# Fitting a nanobody to a TfoX domain

The nanobody in this story covers a mostly helical patch on a bacterial TfoX N-terminal domain-containing protein. A helix near the start of the target displays aromatic rings beside acidic side chains, and a later helix and its adjoining loop add more polar groups.

Target sequence: MTDSSYTDFILEQLEGLGPVRCRAMFGGHGLYADDVFFGIIYNNVLYLKTDGKTVSQYVGQGMRPFQPRPGQTLKNYYEVPTEVLENADRLIEWARKAVAVDDSKK

Starting nanobody: QVQLVESGGALVQPGGSLRLSCAASGFTVSTSYMRWYRQAPGKEREWVAGIAGRSGYTSYEDSVKGRFTISRDDARNTVYLQMNSLKPEDTAVYYCAKAKSFSRSLGDQYWGQGTQVTVSS

Modelled complex:
Amino acid sequence: MTDSSYTDFILEQLEGLGPVRCRAMFGGHGLYADDVFFGIIYNNVLYLKTDGKTVSQYVGQGMRPFQPRPGQTLKNYYEVPTEVLENADRLIEWARKAVAVDDSKK
Amino acid sequence: QVQLVESGGALVQPGGSLRLSCAASGFTVSTSYMRWYRQAPGKEREWVAGIAGRSGYTSYEDSVKGRFTISRDDARNTVYLQMNSLKPEDTAVYYCAKAKSFSRSLGDQYWGQGTQVTVSS
Repeated sequence: MTDSSYTDFILEQLEGLGPVRCRAMFGGHGLYADDVFFGIIYNNVLYLKTDGKTVSQYVGQGMRPFQPRPGQTLKNYYEVPTEVLENADRLIEWARKAVAVDDSKK
Repeated sequence: QVQLVESGGALVQPGGSLRLSCAASGFTVSTSYMRWYRQAPGKEREWVAGIAGRSGYTSYEDSVKGRFTISRDDARNTVYLQMNSLKPEDTAVYYCAKAKSFSRSLGDQYWGQGTQVTVSS
């Protein structure tokens, strides 16, 4: 099917972010900017890293946290709304916030 | 010099099919952001479908999903819109456009002259 097309599209939309590395993971791909992990592509859905400062913009649009399998939820990664994903300027803005998340606390 | 020429519009019955063509010159279709819009009498122009630059990712307006398919042909430098299960509400002038990005904003660079599709019993 066209799963490489989706990954290629996301990388194309993120060109303005700067160099992004995409690495295979179990069931999907991880996204890195300057060695900072900030996103996940799984089953043709993009999830971005969140924190307490950014999560409300996702929840406010009805987005859910990443759940790779039943009973497992990665609460700090949320689905990106289609309208954001398809607008490169907005996607880059949201991705920059994901890159900036500071995981050293808590 | 960039030119876009649409063709294939016709009068068809509800439930019928049409394929629209958009012949392009002055740029390479297969690496460009290409879109179809339509404008019904008395209404604003609305986005119908798009195909992304190098990736080939496609997206559709909700009312046409599952019925319309956008595609492109490198050898002919042409974009197509395959329209199936046509309804009277699909009646419009259909326009091909070359855009700066995949975004649905009205920042398109070039437009064709349009081709009339009429769906009527």

All structures and outcomes here are computed, with each substitution judged from a predicted interface and nothing measured. Residues are numbered sequentially along each chain, without an antibody numbering scheme. Each step changes the binder and is compared with the reference, the best design so far. Substitutions carry forward only when a variant becomes the new reference.

## CDR2 and CDR3 beside the acidic residues

Q: Binder G53, in CDR2, only grazes target E12. What does G53R do?

A: It comes out ahead in the prediction and becomes the reference. R53 lies against E12, makes hydrogen bonds involving both residues' backbones, and forms salt bridges with target E12 and E15. Arginine suits these acidic neighbours, though the benefit may also come from replacing a flexible glycine.

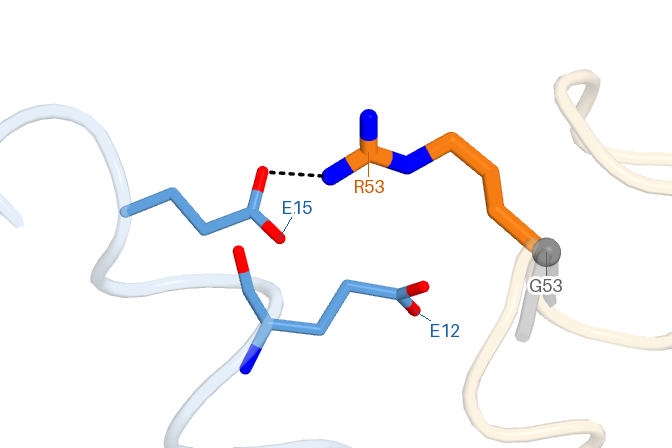
G53R beside target E12 and E15, with the old residue in gray, the new side chain in orange and target residues in blue. Only one of the repeated predictions is pictured each time, with dashes for its possible hydrogen bonds; only those that persist from model to model count as bonds in the text.

Q: In CDR3, binder S101 lightly brushes target E86 and N87. How does S101R fare?

A: Predicted affinity is lower. R101 reaches target A88 and forms a salt bridge with D89, but binder S103 loses its backbone hydrogen bond to target E86, and binder R53 its salt bridge to E12. These and other losses may outweigh the gains.

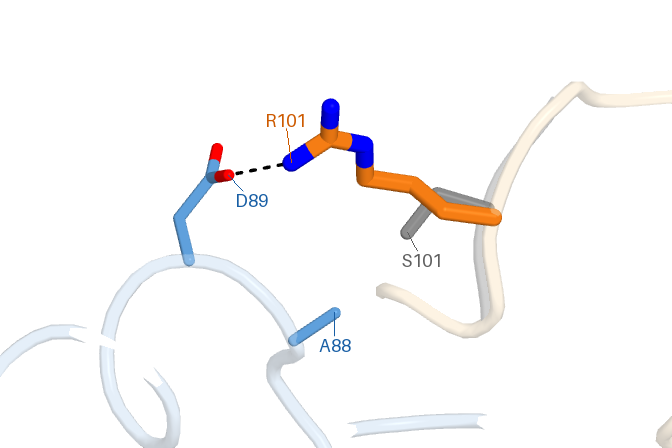
S101R near target A88 and D89, with the earlier binder laid onto the new pose.

## Around the target's aromatic rings

Q: Binder G56 skims target S5, while binder F102 rests against target F9 and E86. What happens with G56A and F102L together?

A: The pair scores far below the reference. The prediction cannot place the binder reliably, so there are no new contacts to read. Losing the ring beside F9 could matter, as could restricting the backbone at position 56.

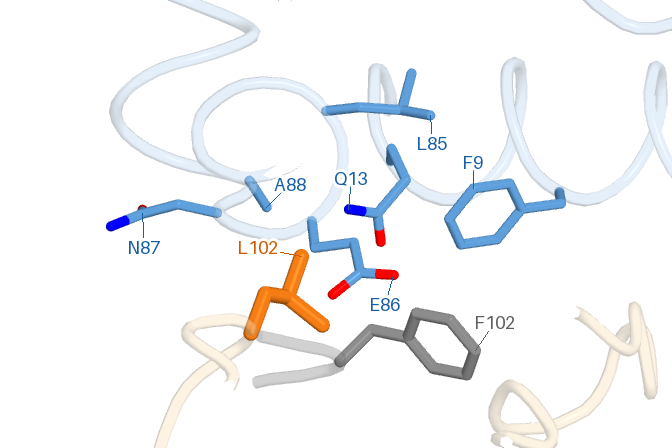
F102L among target F9, Q13 and L85 to A88.

Q: Binder Y57 lies against target Y6 and F9. What follows from Y57T?

A: The calculation strongly disfavors it and finds no dependable binding orientation. Threonine keeps a hydroxyl but is probably too small to cover the target's rings as tyrosine does.

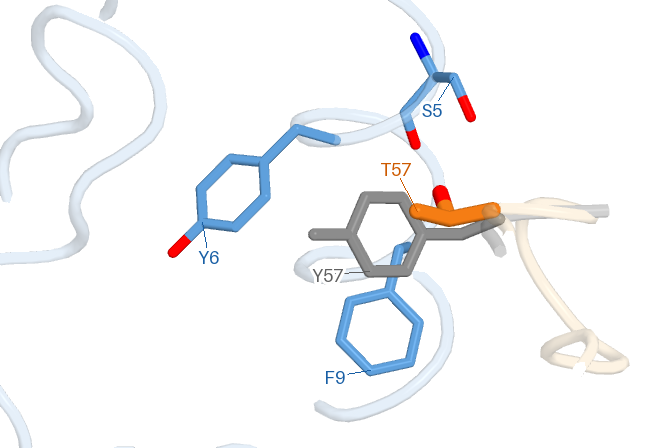
Y57T laid onto the earlier pose, beside target S5, Y6 and F9.

Q: Binder Y33, in CDR1, hydrogen-bonds to target Q13, and binder F102 contacts target F9 and E86. What about Y33W with F102R?

A: Predicted affinity is much lower, and the binder's placement becomes uncertain. Arginine may be a poor partner for F9, or tryptophan may be too bulky; this step cannot separate the two.

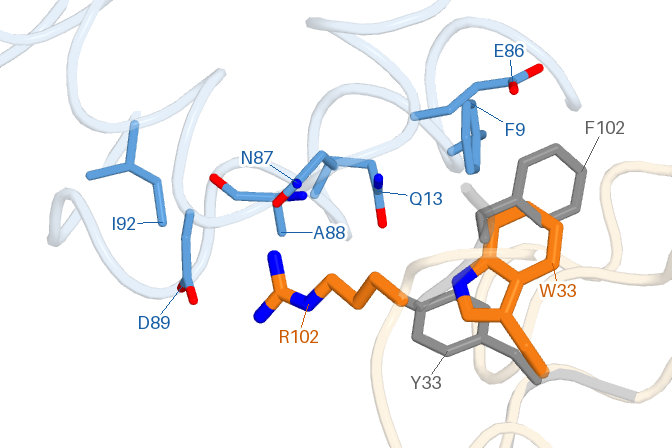
F102R and Y33W laid onto the earlier pose, near target F9, Q13 and E86.

Q: Binder A52 sits against target F9. Binder S103 touches target E86 and N87, bonding backbone to backbone with E86. How do A52L and S103G compare with the reference?

A: They come out far behind in the prediction, with no trustworthy arrangement of the complex. Leucine might crowd F9, while glycine might loosen CDR3.

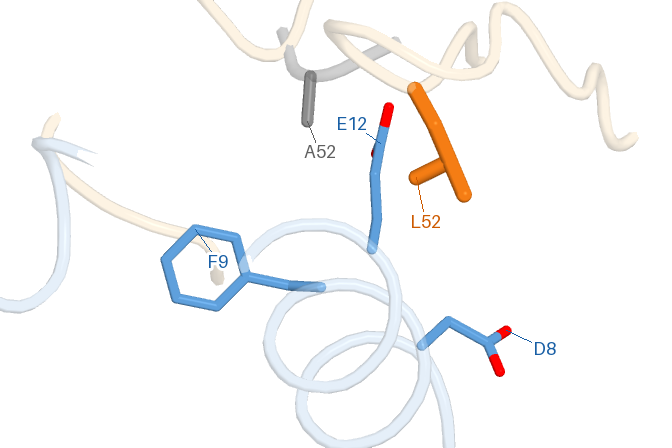
A52L beside target D8, F9 and E12.

Q: Binder S55 nestles against target D8 and F9 and hydrogen-bonds to E12, while binder Y57 covers target Y6 and F9. What do S55P and Y57L do?

A: This variant scores far below the reference, and its position on the target is unresolved. Proline removes a backbone hydrogen-bond donor and leucine removes an aromatic face, either of which could be costly.

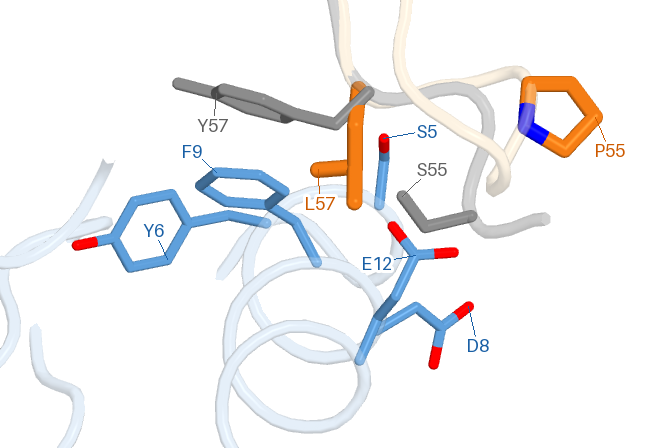
Y57L and S55P laid onto the earlier pose, near target Y6, D8, F9 and E12.

## The polar edge of the first helix

Q: Binder R53 pairs with target E12 and E15, and binder F102 leans on target F9 and E86. What is the effect of R53I plus F102Y?

A: The combination is heavily disfavored by the calculation, which yields no reliable complex. A branched, nonpolar isoleucine may fit poorly beside the glutamates, or tyrosine's added hydroxyl may lack room.

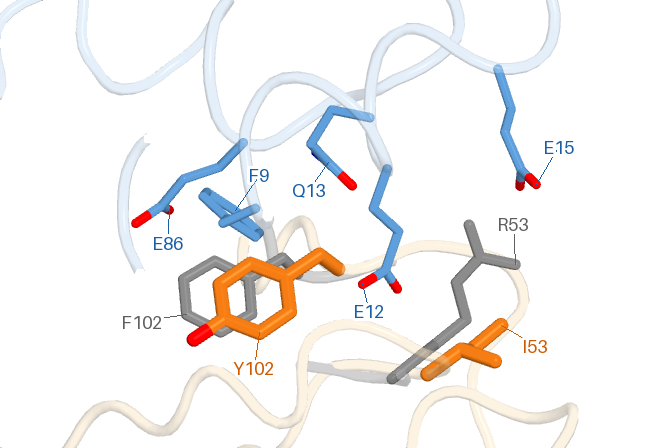
F102Y and R53I with target F9, E12, Q13, E15 and E86.

Q: Binder Y33 hydrogen-bonds to target Q13, and binder R53 makes hydrogen bonds to target E12 and salt bridges to E12 and E15. Where do Y33H and R53K lead?

A: Predicted affinity is higher, and both substitutions enter the reference. H33 only brushes Q13, and K53 rests against E12 without arginine's polar bonds. These sparser contacts do not explain the gain, and neither substitution can be credited alone.

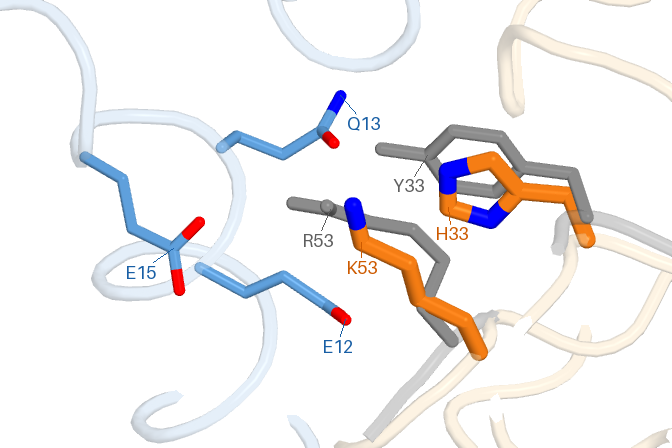
R53K and Y33H near target E12, Q13 and E15.

## From target F9 across to E86 and N87

Q: Binder S101 is in faint contact with target E86 and N87, and binder F102 spans target F9 and E86. How does S101T with F102M perform?

A: It falls far behind in the prediction. T101 meets N87, which binder S103 no longer rests against, and M102 touches F9 and E86 and adds a backbone hydrogen bond to E86. Flexible methionine may be a poor stand-in for a flat ring, though threonine could share the blame.

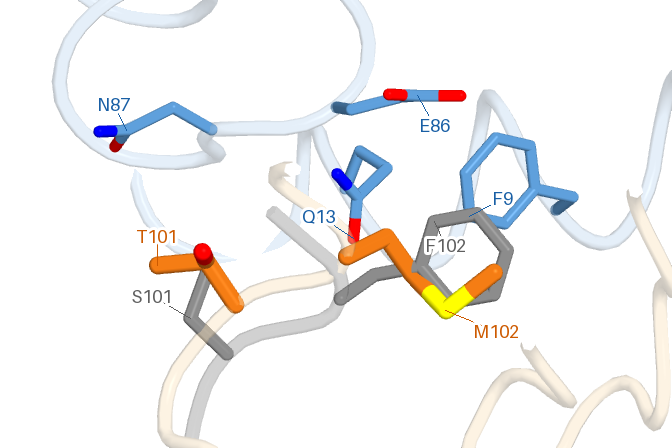
F102M and S101T beside target F9, Q13, E86 and N87.

Q: Binder S59 hardly reaches target E86, while binder S103 bonds to that residue's backbone and touches target N87. What comes of S59H and S103G?

A: Predicted affinity drops sharply. H59 lies against E86 and hydrogen-bonds to it, but G103 loses the backbone bond and the N87 contact. A looser CDR3 is a plausible cause, although histidine's effect is not isolated.

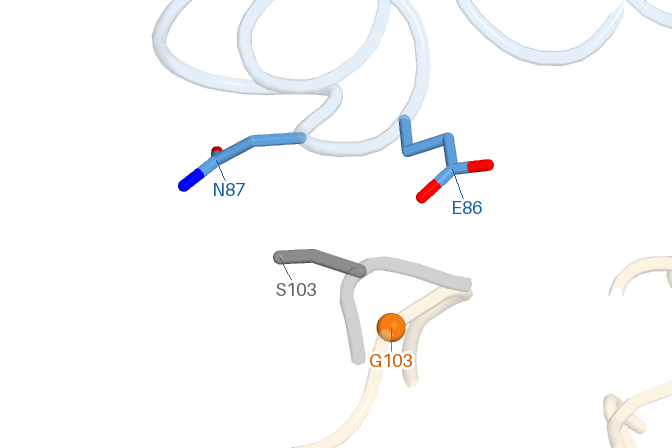
S103G next to target E86 and N87.

Q: Binder S55 sits against target D8 and F9 and hydrogen-bonds to E12. What does S55Y change?

A: It scores far below the reference. Y55 still touches D8 and F9, but the binder shifts: its R54 trades a backbone bond to target E12 and a salt bridge to E15 for a salt bridge to E12, and its S103 loses the backbone bond to target E86. The ring probably needs more room than this site offers.

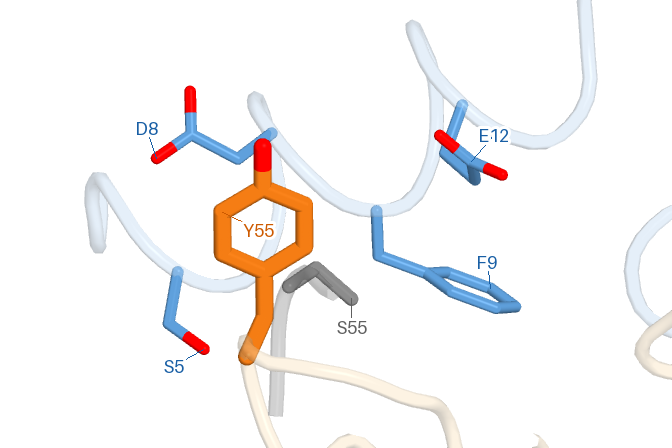
S55Y among target S5, D8, F9 and E12.

Q: Binder S59 makes only glancing contact with target E86. Does S59P make a difference?

A: Predicted affinity is about the same, so the reference stays. P59 is just as marginal a contact, suggesting that the serine hydroxyl contributes little. Binder R54 loses its salt bridge to target E15 at no apparent cost.

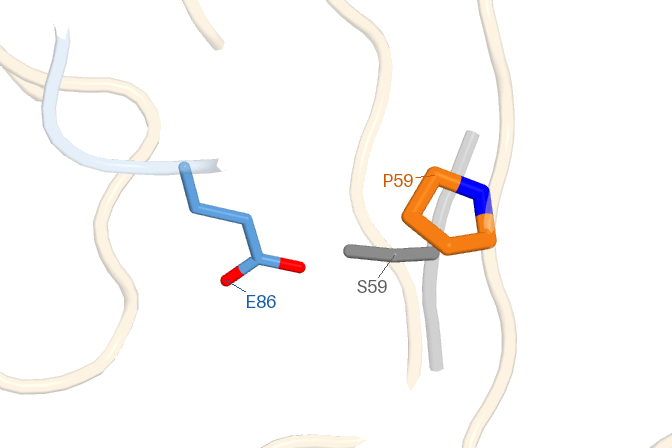
S59P near target E86.

Q: Binder S103 bonds backbone to backbone with target E86 and rests on N87. How does the calculation treat S103T?

A: The substitution is disfavored. T103 touches and hydrogen-bonds to N87, but the backbone bond to E86 disappears. Threonine's branching may disturb the loop more than new contacts elsewhere can offset.

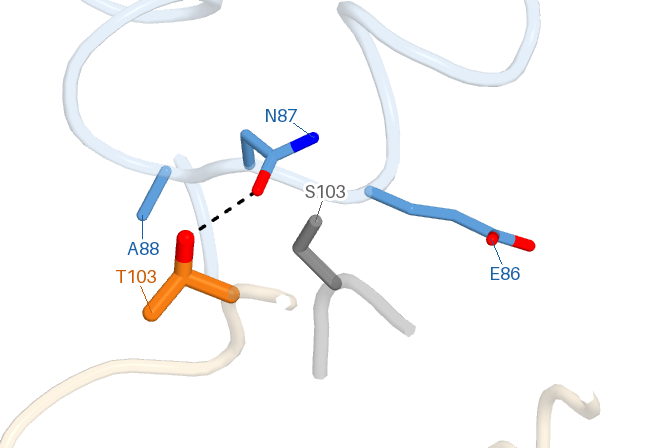
S103T beside target E86, N87 and A88.

## CDR2 along the first helix

Q: Binder S55 contacts target D8, F9 and E12. What happens with S55F?

A: It comes out far behind in the prediction. F55 lies against target S5 and D8, leaving F9 and E12, while binder R54 loses its bonds to target E12 and E15. As with tyrosine, bulk is the likely problem.

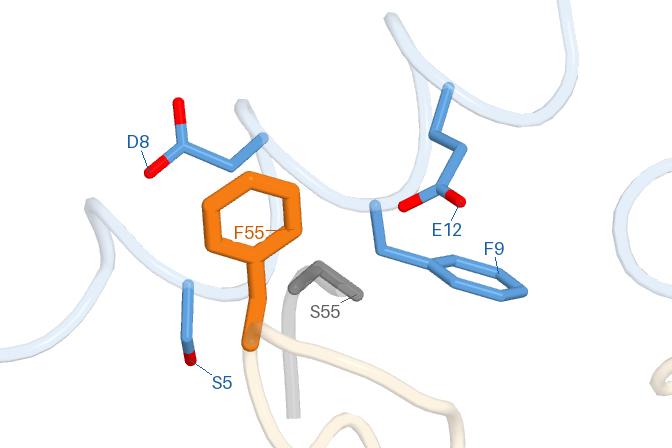
S55F with target S5, D8, F9 and E12.

Q: Binder R54 has a backbone hydrogen bond to target E12 and a salt bridge to E15, and binder S59 skims target E86. What do R54Y and S59I bring?

A: Predicted affinity is much lower. Y54 scarcely meets E12, and I59 stays at the fringe of E86. Giving up polar bonds at position 54 without replacing them may be responsible, though isoleucine could contribute.

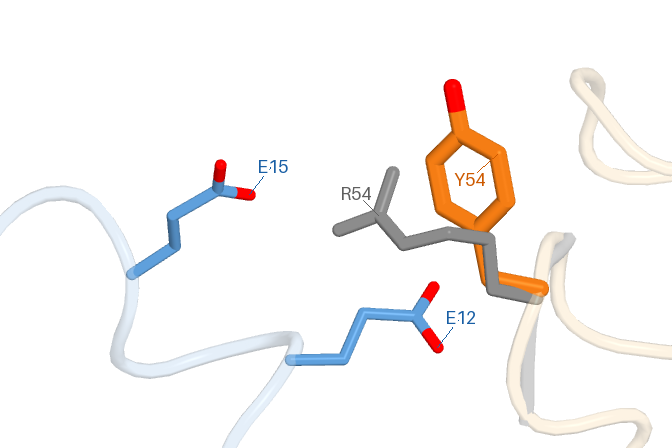
R54Y near target E12 and E15.

Q: Binder A52 touches target F9, whereas binder Q109, in CDR3, has no consistent target contact. How does A52L with Q109D turn out?

A: The calculation strongly disfavors the pair and cannot settle on a placement. Both variants containing A52L behave this way, which suggests crowding at F9, but neither tests it alone.

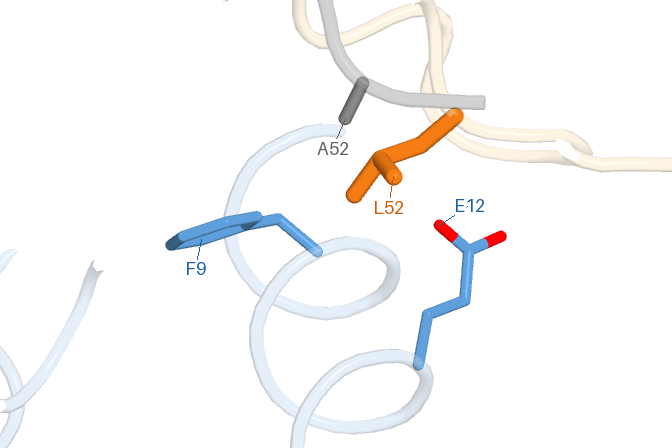
A52L beside target F9 and E12.

Q: Binder K53 lies along target E12. What is the effect of K53A?

A: It scores about level with the reference, which keeps its lysine. A53 only grazes E12, binder S55 loses its hydrogen bond there, and binder R54 moves its salt bridge from target E15 to E12. A positive charge at position 53 appears dispensable here, perhaps because its neighbour compensates.

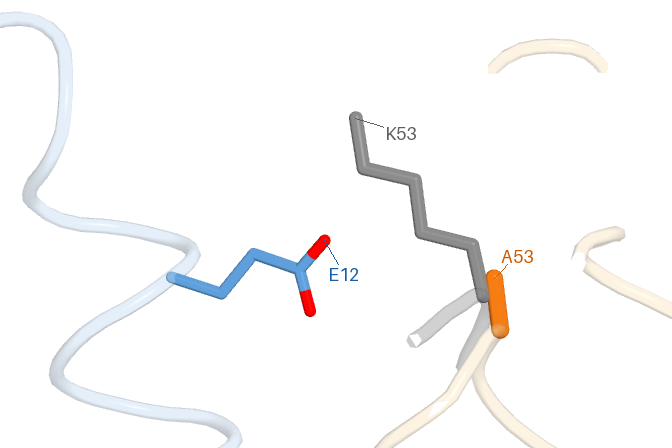
K53A next to target E12.

Q: Binder R54 bonds through its backbone to target E12 and pairs with E15, while binder S59 just reaches target E86. What results from R54N and S59P?

A: The pair comes out ahead in the prediction and becomes the reference. N54 rests against E12 and hydrogen-bonds to it, while P59 remains peripheral. Binder Y57 gains contact with target S5, and binder S55 loses its bond to E12. Since S59P alone changes little, asparagine's short polar side chain is the likelier source of the gain, though the two may cooperate.

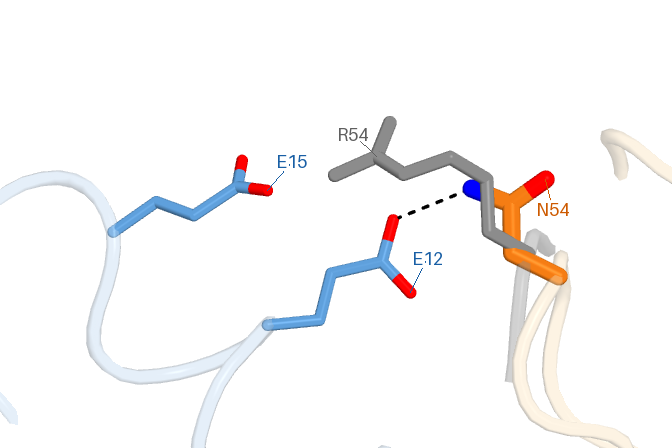
R54N beside target E12 and E15.

## The whole interface

This last reference is the best design overall and scores far above the starting nanobody in the prediction. Relative to the start, it carries Y33H, G53K, R54N and S59P, and its interface is modelled with confidence.

Final nanobody: QVQLVESGGALVQPGGSLRLSCAASGFTVSTSHMRWYRQAPGKEREWVAGIAKNSGYTPYEDSVKGRFTISRDDARNTVYLQMNSLKPEDTAVYYCAKAKSFSRSLGDQYWGQGTQVTVSS

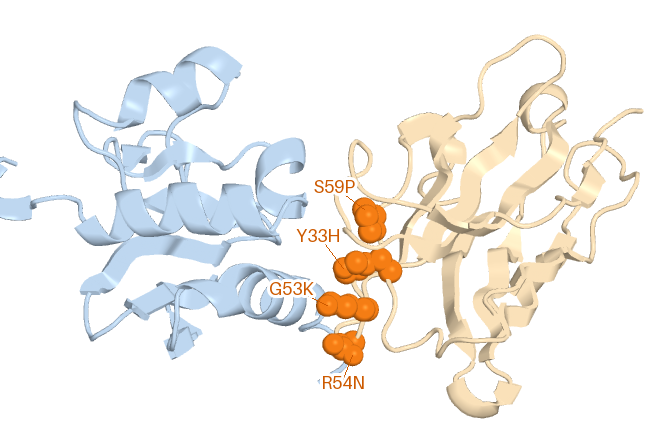
The final complex, with the target in pale blue, the binder in pale orange and side chains that differ from the start as orange spheres.

The predictions favor a binder that surrounds target F9 with aromatic rings at binder Y57 and F102 and small side chains at A52 and S55. Single substitutions support this at positions 57 and 55, while the evidence at 52 and 102 comes only from paired changes.

Beside target E12, the favored design has a compact hydrogen-bonding asparagine at binder position 54 and a lysine at 53, where alanine does about as well. At target E86, it keeps a backbone hydrogen bond from binder S103 and a salt bridge from binder R104, a position left untested. Binder position 59 accepts serine or proline.

The calculations argue against large rings at binder position 55, a small side chain at 57, arginine at 101 and threonine at 103. Less directly, they also discourage enlarging A52, replacing F102 or putting glycine at 103. Although this surface is acidic, extra salt bridges do not reliably raise predicted affinity, and preserving the close fit around target F9 and E86 appears to matter more.